A leucine projects from a helix of the target, a DUF1425 domain-containing protein, into a site otherwise built largely of strands and loops, with a mix of hydrophobic and charged side chains. The binder is a 65-residue minibinder. Nothing here comes from an experiment: the structures and all effects on binding are computed predictions.

Target sequence: MRALLTSLPLVLTLVACSSDKPVINTSQALIMESSVLSAGILPSKPTLSEQAGQQRAVSTLENQQNKPVTVHYRFYWYDDKGLEIQPFETPRTLVVPANQRVEISSQMGNLMASKVRLYIYL

Starting binder: SSYKEYDLIPVDARGKTAAEIAAYLRSQGVDVDDDEVIKFNSEVKRITYRYDKKTGILYVLYEVQ

The predicted pose of the binder on its target:
């Protein structure tokens, strides 16, 4: 009679994550009129990353409506003292297609840039 | 025009009850009433719930100061 070997692998692997990288809060301020949400636009908080020695902010806008929605947006950049830095951006207009996700971004060449605020409105 | 600042928490809602989701949100600091029944694609007390049924992710947006 052959005994069936039931292997129950009791493998509780401790995932040894490298914890030398601190939790870097790259998440930045998202500011908008409540009408943006009512219009069916779901934005993400902008996140910072370094690209080519410069700060880059990225956000995603999802349109949950079955029709295109037009939004306006502007990134404001600040130094570590909270002072707004130049060059200032002008507002941009974006048509988010029905049921689509669109990425928006800003890149700041001023080396003092440390924080960003994303404003979105209709 | 009244601008507000928002935070966003993505929640994997697949296989979870409303009570489990509410408890998780409270653990993250979201002021969800004890008796609140989370309804997808709704707004309650300045909390906006948006469900993406393709991914099963519930996006929870709330106003911050």
């Amino acid at each position: 009679m052959r005994a069936l070997l039931t292997s129950l692998p009791l493998v509780l692997t401790l995932v040894a994550c490298s914890s030398d990288k601190p939790v870097i809060n790259t998440s930045q301020a998202l500011i908008m009129e409540s009408s943006v949400l009512s219009a069916g636009i779901l934005p993400s908080k902008p996140t910072l990353s370094e690209q080519a020695g410069q700060q880059r902010a990225v956000s995603t806008l999802e349109n949950q409506q079955n029709k295109p929605v037009t939004v306006h947006y502007r990134f404001y950049w600040y130094d570590d003292k909270g002072l707004e830095i130049q060059p200032f951006e002008t507002p941009r207009t974006l048509v988010v297609p029905a049921n689509q996700r669109v990425e928006i971004s800003s890149q700041m060449g001023n080396l003092m840039a440390s924080k960003v605020r994303l404003y979105i409105y209709l | 025009s009244s601008y507000k600042e928002y935070d966003l928490i993505p929640v994997d809602a697949r296989g979870k009850t409303a009570a489990e989701i509410a408890a998780y949100l409270r653990s993250q600091g979201v002021d969800v009433d004890d008796d609140e029944v989370i309804k997808f694609n709704s707004e309650v007390k300045r909390i906006t719930y948006r469900y993406d049924k393709k991914t099963g992710i519930l996006y929870v947006l709330y106003e911050v100061q």

In the starting complex, the binder's first strand pairs with a target strand, K4 and Y6 forming backbone hydrogen bonds with target M32 and L30. The helical leucine, target L37, meets binder Y6 and T48, while binder R50, Y59 and L61 rest against target L42. Each mutant is made from the template, meaning the best design so far, and every swap refers to a binder residue.

## Mutant 1: K4I and R50Q

Relative to the template, K4I with R50Q is predicted to bind worse. I4 keeps the backbone hydrogen bond to target M32. On the third strand, Q50 still touches target L42 and Q64 and adds a hydrogen bond to Q64, but binder T48 loses target L37. Neither swap can be blamed individually, and both are dropped.

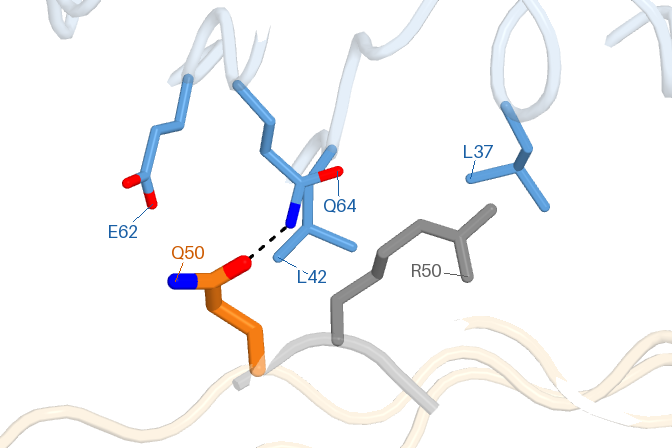
R50Q beside target L37, L42, E62 and Q64, with the old side chain gray, the new one orange and target residues blue. Dashes in these pictures mark polar contacts in a single prediction; only those that persist from model to model count as bonds in the text.

## Mutant 2: D52R

D52R seems to help predicted binding. The aspartate, on the third strand, forms a salt bridge with target R101 but lies near the negative target E62. Arginine reverses the arrangement, packing against E62 and forming a salt bridge with it while lying near R101. This suggests that E62 is the more influential charge here. The mutant becomes the template.

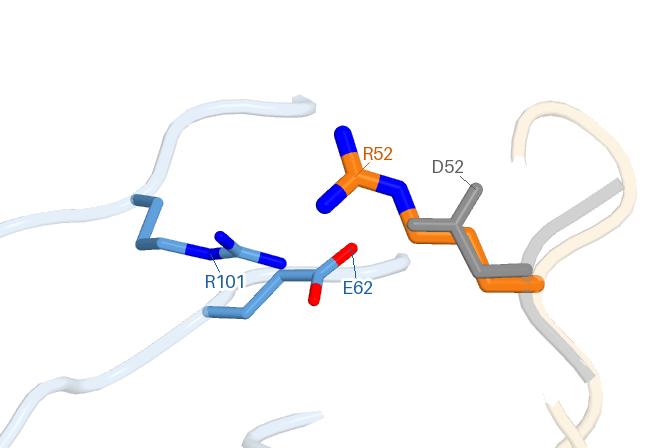
D52R with target E62 and R101.

## Mutant 3: R52Q

Set against the template, the R52Q mutant is about equal in predicted binding. A hydrogen bond to target E62 replaces the salt bridge, and the like-charge pairing with target R101 disappears. The benefit of D52R may therefore come mostly from removing an acid near E62. R52 is retained.

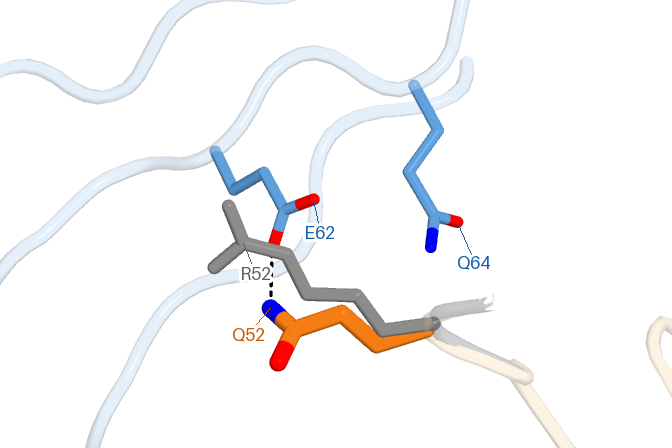
R52Q near target E62 and Q64, with the old binder laid onto the new pose.

## Mutant 4: L61V

In the L61V mutant, modelled binding is about as strong as in the template. Leucine, on the fourth strand, now reaches target L37 and L42, whereas the shorter valine reaches only L37. That contact with L42 appears dispensable, perhaps because binder Y59 also covers it. L61 stays.

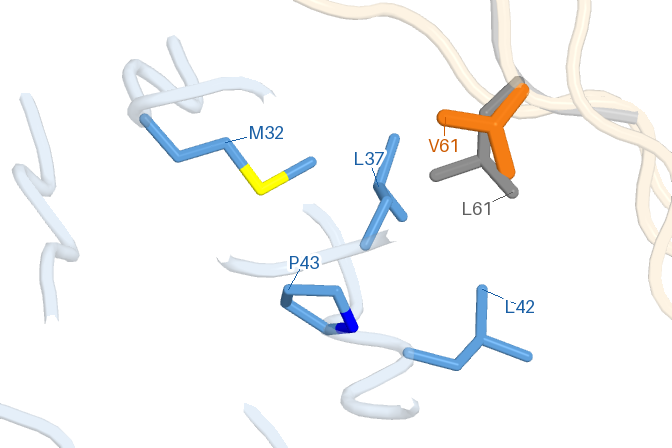
L61V with target M32, L37, L42 and P43.

## Mutant 5: R50E

Relative to the template, R50E is expected to bind far worse, and it is discarded. The template's arginine lies against target Q64. Glutamate keeps that contact, hydrogen-bonds to Q64 and touches target L42, while binder T48 loses target L37. A plausible cause is that an acid is again placed in the neighborhood of target E62.

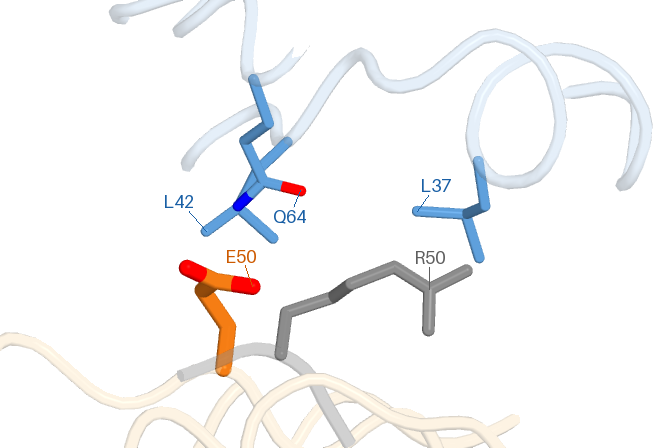
R50E with target L37, L42 and Q64.

## Mutant 6: R50K

R50K seems to hurt predicted binding. Lysine preserves the positive charge and the contact with target Q64, and adds packing on target L42 and a hydrogen bond to the backbone of target L37. These contacts do not explain the decline, but charge alone seems insufficient to replace arginine. R50 stays.

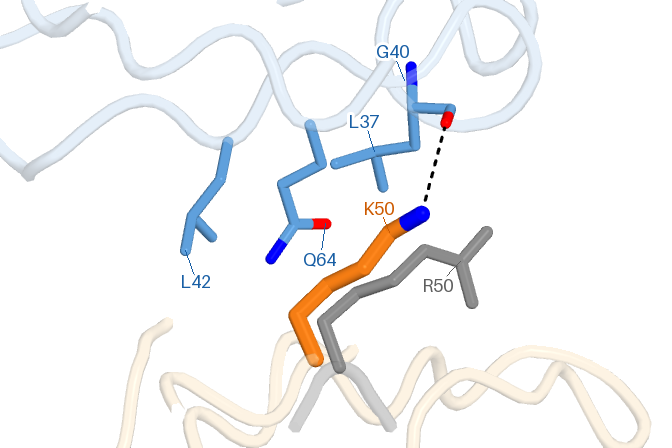
R50K with target L37, G40, L42 and Q64.

## Mutant 7: E5L and R50F

Set against the template, the mutant carrying E5L and R50F is far inferior in computed binding. In the template, E5 lies on target I31 and R50 on target Q64. The mutant cannot be placed reliably on the target, so its contacts are unknown. Both swaps trade a charged side chain for a hydrophobic one, and neither is kept.

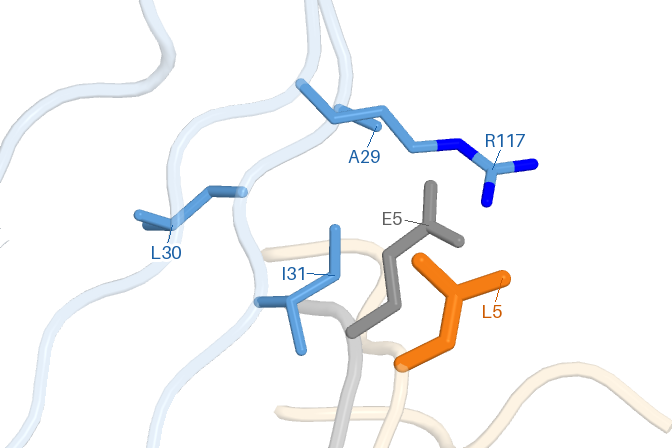
E5L with target A29, L30, I31 and R117.

## Mutant 8: Y3V and D7Q

With Y3V and D7Q, predicted binding is much weaker than in the template. Y3, in the loop before the first strand, spreads across target I31, M32, E33, Y119 and Y121, and valine gives up I31 and Y121. At position 7, the salt bridge to target K45 becomes a hydrogen bond. New hydrogen bonds from binder S1 and S2 to target S35 and S34 do not compensate. Either swap could be responsible, and both are dropped.

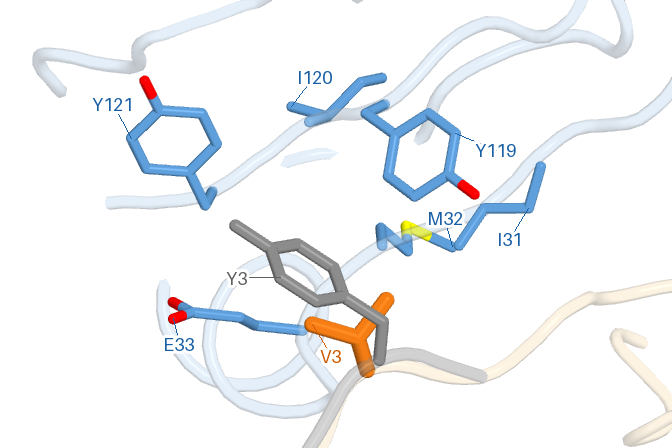
Y3V with target I31, M32, E33, Y119, I120 and Y121.

## Mutant 9: R50Q and R52K

Relative to the template, R50Q with R52K is predicted to bind far worse. Q50 leaves target Q64 to touch target L42 and hydrogen-bond to target E62. K52 keeps the salt bridge to E62 but no longer packs against it. Binder T48 and Y59 also lose target L37 and L42, respectively, which suggests a broader loosening of this face. The template stands.

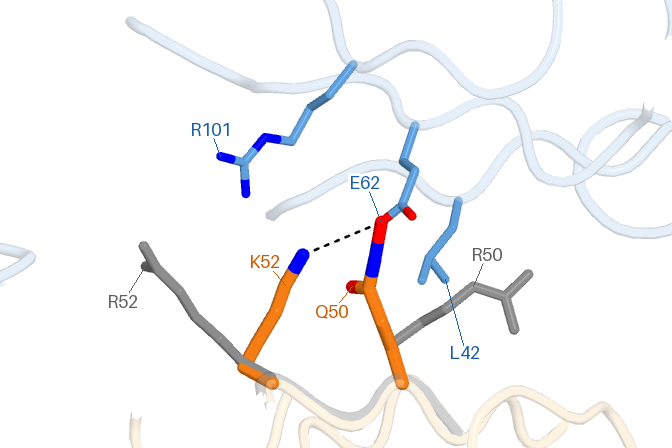
R50Q and R52K near target L42, E62 and R101, with the old binder laid onto the new pose.

## Mutant 10: S2D

S2D seems not to matter for predicted binding. Serine and aspartate alike only graze target M32, E33 and S34, so this loop position probably contributes little to the interface. S2 is retained.

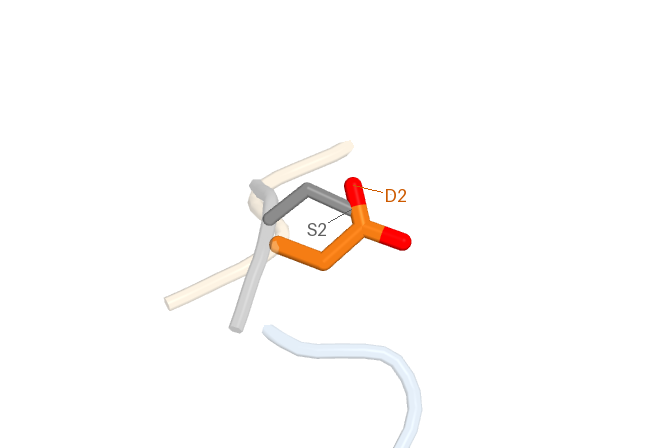
S2D, with no target residue close enough to be drawn.

## Mutant 11: E5A and D7E

Set against the template, the mutant with E5A and D7E shows far inferior modelled binding. Alanine merely brushes target L30 and I31, where glutamate packs against I31. E7 preserves the salt bridge to target K45. Lost packing at position 5 is the more visible change, although the longer acid at position 7 may carry its own cost. Neither swap is kept.

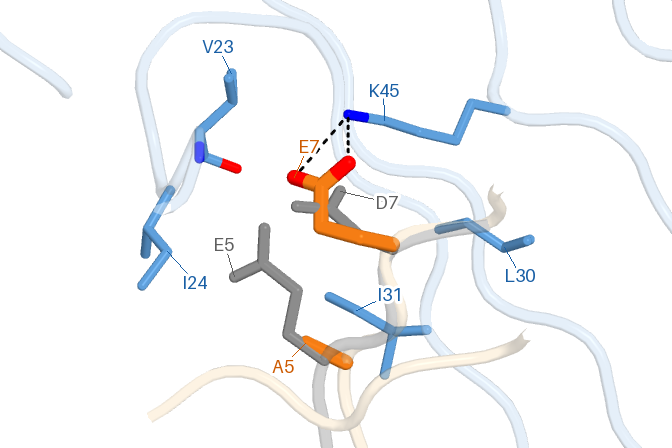
E5A and D7E near target V23, I24, L30, I31 and K45, with the old binder laid onto the new pose.

## Mutant 12: Y6D and L61E

With Y6D and L61E, the computed association is much weaker than in the template. Y6 hydrogen-bonds to target L30 through its backbone and rests on target M32 and L37, whereas D6 makes no lasting contact. The binder adopts a different pose, with position 61 leaving target L37 and L42 for target Q28 and I31. The hydrophobic patch probably accommodates these acids poorly, and the pair is discarded.

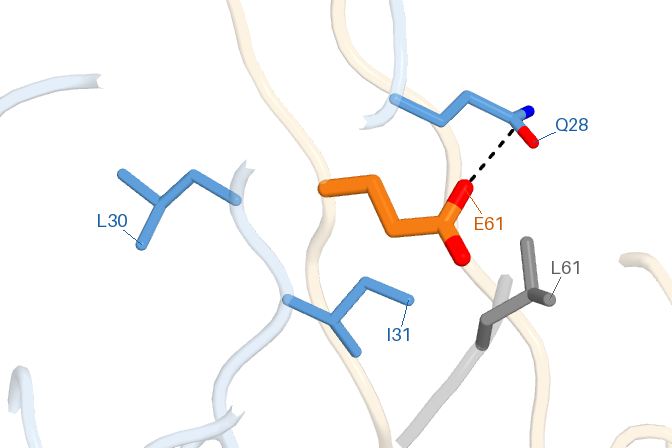
L61E near target Q28, L30 and I31, with the old binder laid onto the new pose.

## Mutant 13: Y6V and D7Q

Relative to the template, Y6V with D7Q is expected to bind far worse. V6 keeps the strand pairing and touches target L30 and M32, but falls short of target L37. Q7 again offers target K45 a hydrogen bond in place of a salt bridge. Binder T48 also loses L37, and binder R52 stops packing against target E62. The swaps' effects cannot be separated, and both are dropped.

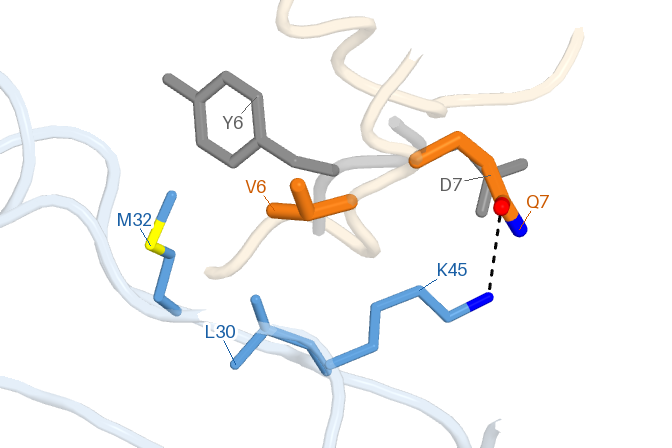
Y6V and D7Q near target L30, M32 and K45, with the old binder laid onto the new pose.

## Mutant 14: E5L

E5L alone seems to hurt predicted binding severely. Leucine touches target A29 instead of target I31, so greater hydrophobicity does not preserve glutamate's packing. Charge may matter too, since E5 forms a salt bridge with target R117 in the starting complex, though not in the current template. This swap could account for much of the loss in mutant 7. E5 stays.

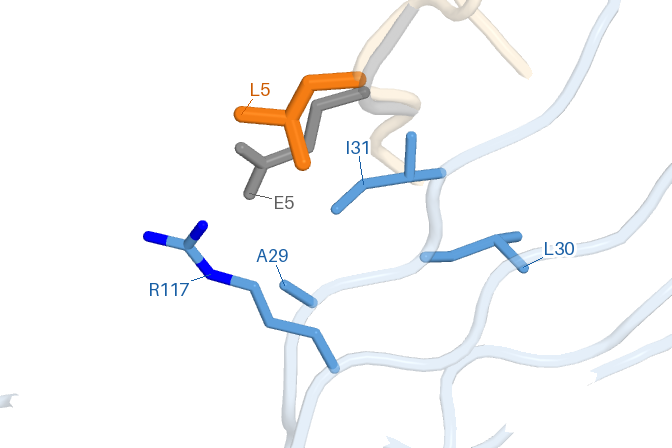
E5L with target A29, L30, I31 and R117.

## Mutant 15: Y6L

Set against the template, the Y6L mutant is far inferior in predicted binding. No dependable arrangement of the complex emerges, so leucine's contacts cannot be compared with those of tyrosine on target M32 and L37. Hydrophobicity alone appears inadequate, and the reach or flat shape of the ring may be needed. Y6 stays.

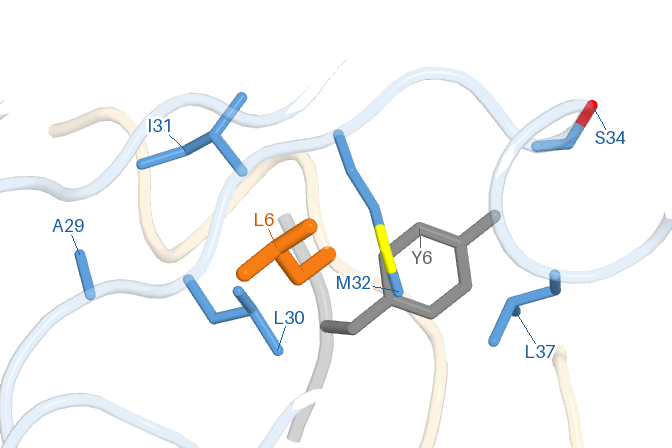
Y6L near target A29, L30, I31, M32, S34 and L37, with the mutant laid onto the earlier design's pose.

## Mutant 16: L8I and T48Y

With L8I and T48Y, modelled binding is stronger than in the template. On the first strand, L8 only skims target residues L42 through K45, whereas I8 settles against S44 and K45. On the third strand, Y48 keeps threonine's contact with target L37 using a larger side chain, and binder R50 now touches L37 too. Closer packing at either location could explain the gain. Both swaps enter the template.

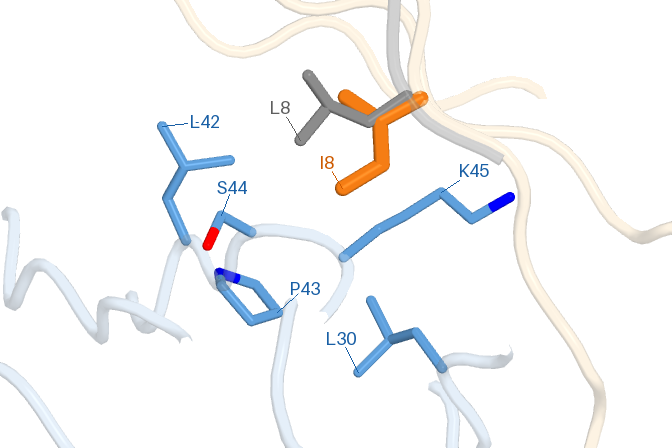
L8I with target L30, L42, P43, S44 and K45.

## Mutant 17: Y48I

Relative to the new template, Y48I is predicted to bind worse. Isoleucine still touches target L37, but binder R50 loses both its packing on L37 and its hydrogen bond to that residue's backbone. The tyrosine may thus help position the neighboring arginine, although this leaves the contribution of L8I unresolved. Y48 is retained.

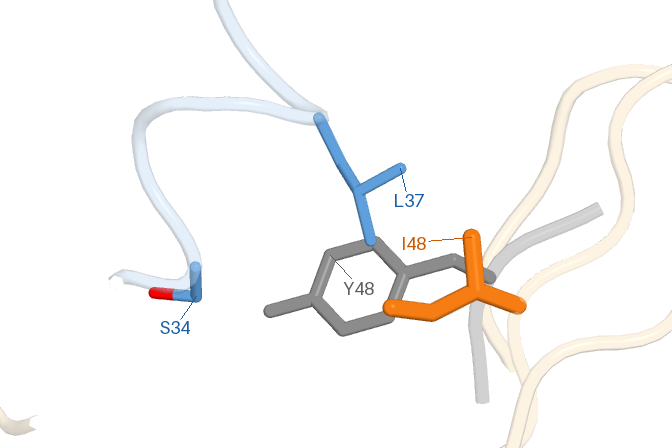
Y48I with target S34 and L37.

## The resulting design and the target's preferences

The best design overall is mutant 16, which carries L8I, T48Y and D52R. It is predicted to bind far better than the starting binder, and its interface is modelled with confidence.

Final binder: SSYKEYDIIPVDARGKTAAEIAAYLRSQGVDVDDDEVIKFNSEVKRIYYRYRKKTGILYVLYEVQ

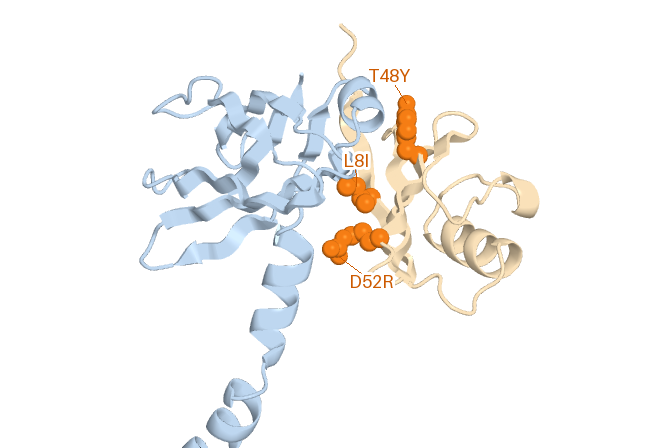
The whole final complex, with the target pale blue, the binder pale orange and the side chains changed by L8I, T48Y and D52R as orange spheres.

The predictions favor a binder whose first strand pairs with target L30 and M32 and whose side chains cover the surrounding surface. They favor tyrosine at position 6, over target M32 and L37, and glutamate at position 5, against target I31. Tyrosine at 3 reaching target Y119 and Y121, aspartate at 7 facing target K45, and isoleucine at 8 against target S44 and K45 also belong to the favored interface, though their support comes only from paired swaps.

On the third strand, the predictions prefer tyrosine to isoleucine at 48 and arginine to lysine or glutamate at 50, with both preferred residues engaging target L37. Position 52 does best with a partner for target E62, either arginine or glutamine. Binder Y59 and L61 supply hydrophobic cover for target L42, with valine tolerated at 61, and position 2 accepts serine or aspartate.

The predictions argue against acids at 50 and 52, leucine at 5, and smaller nonaromatic residues at 6. They also favor keeping the packing around target L37 intact, since mutants that gain a hydrogen bond elsewhere while losing that packing are computed to bind more weakly.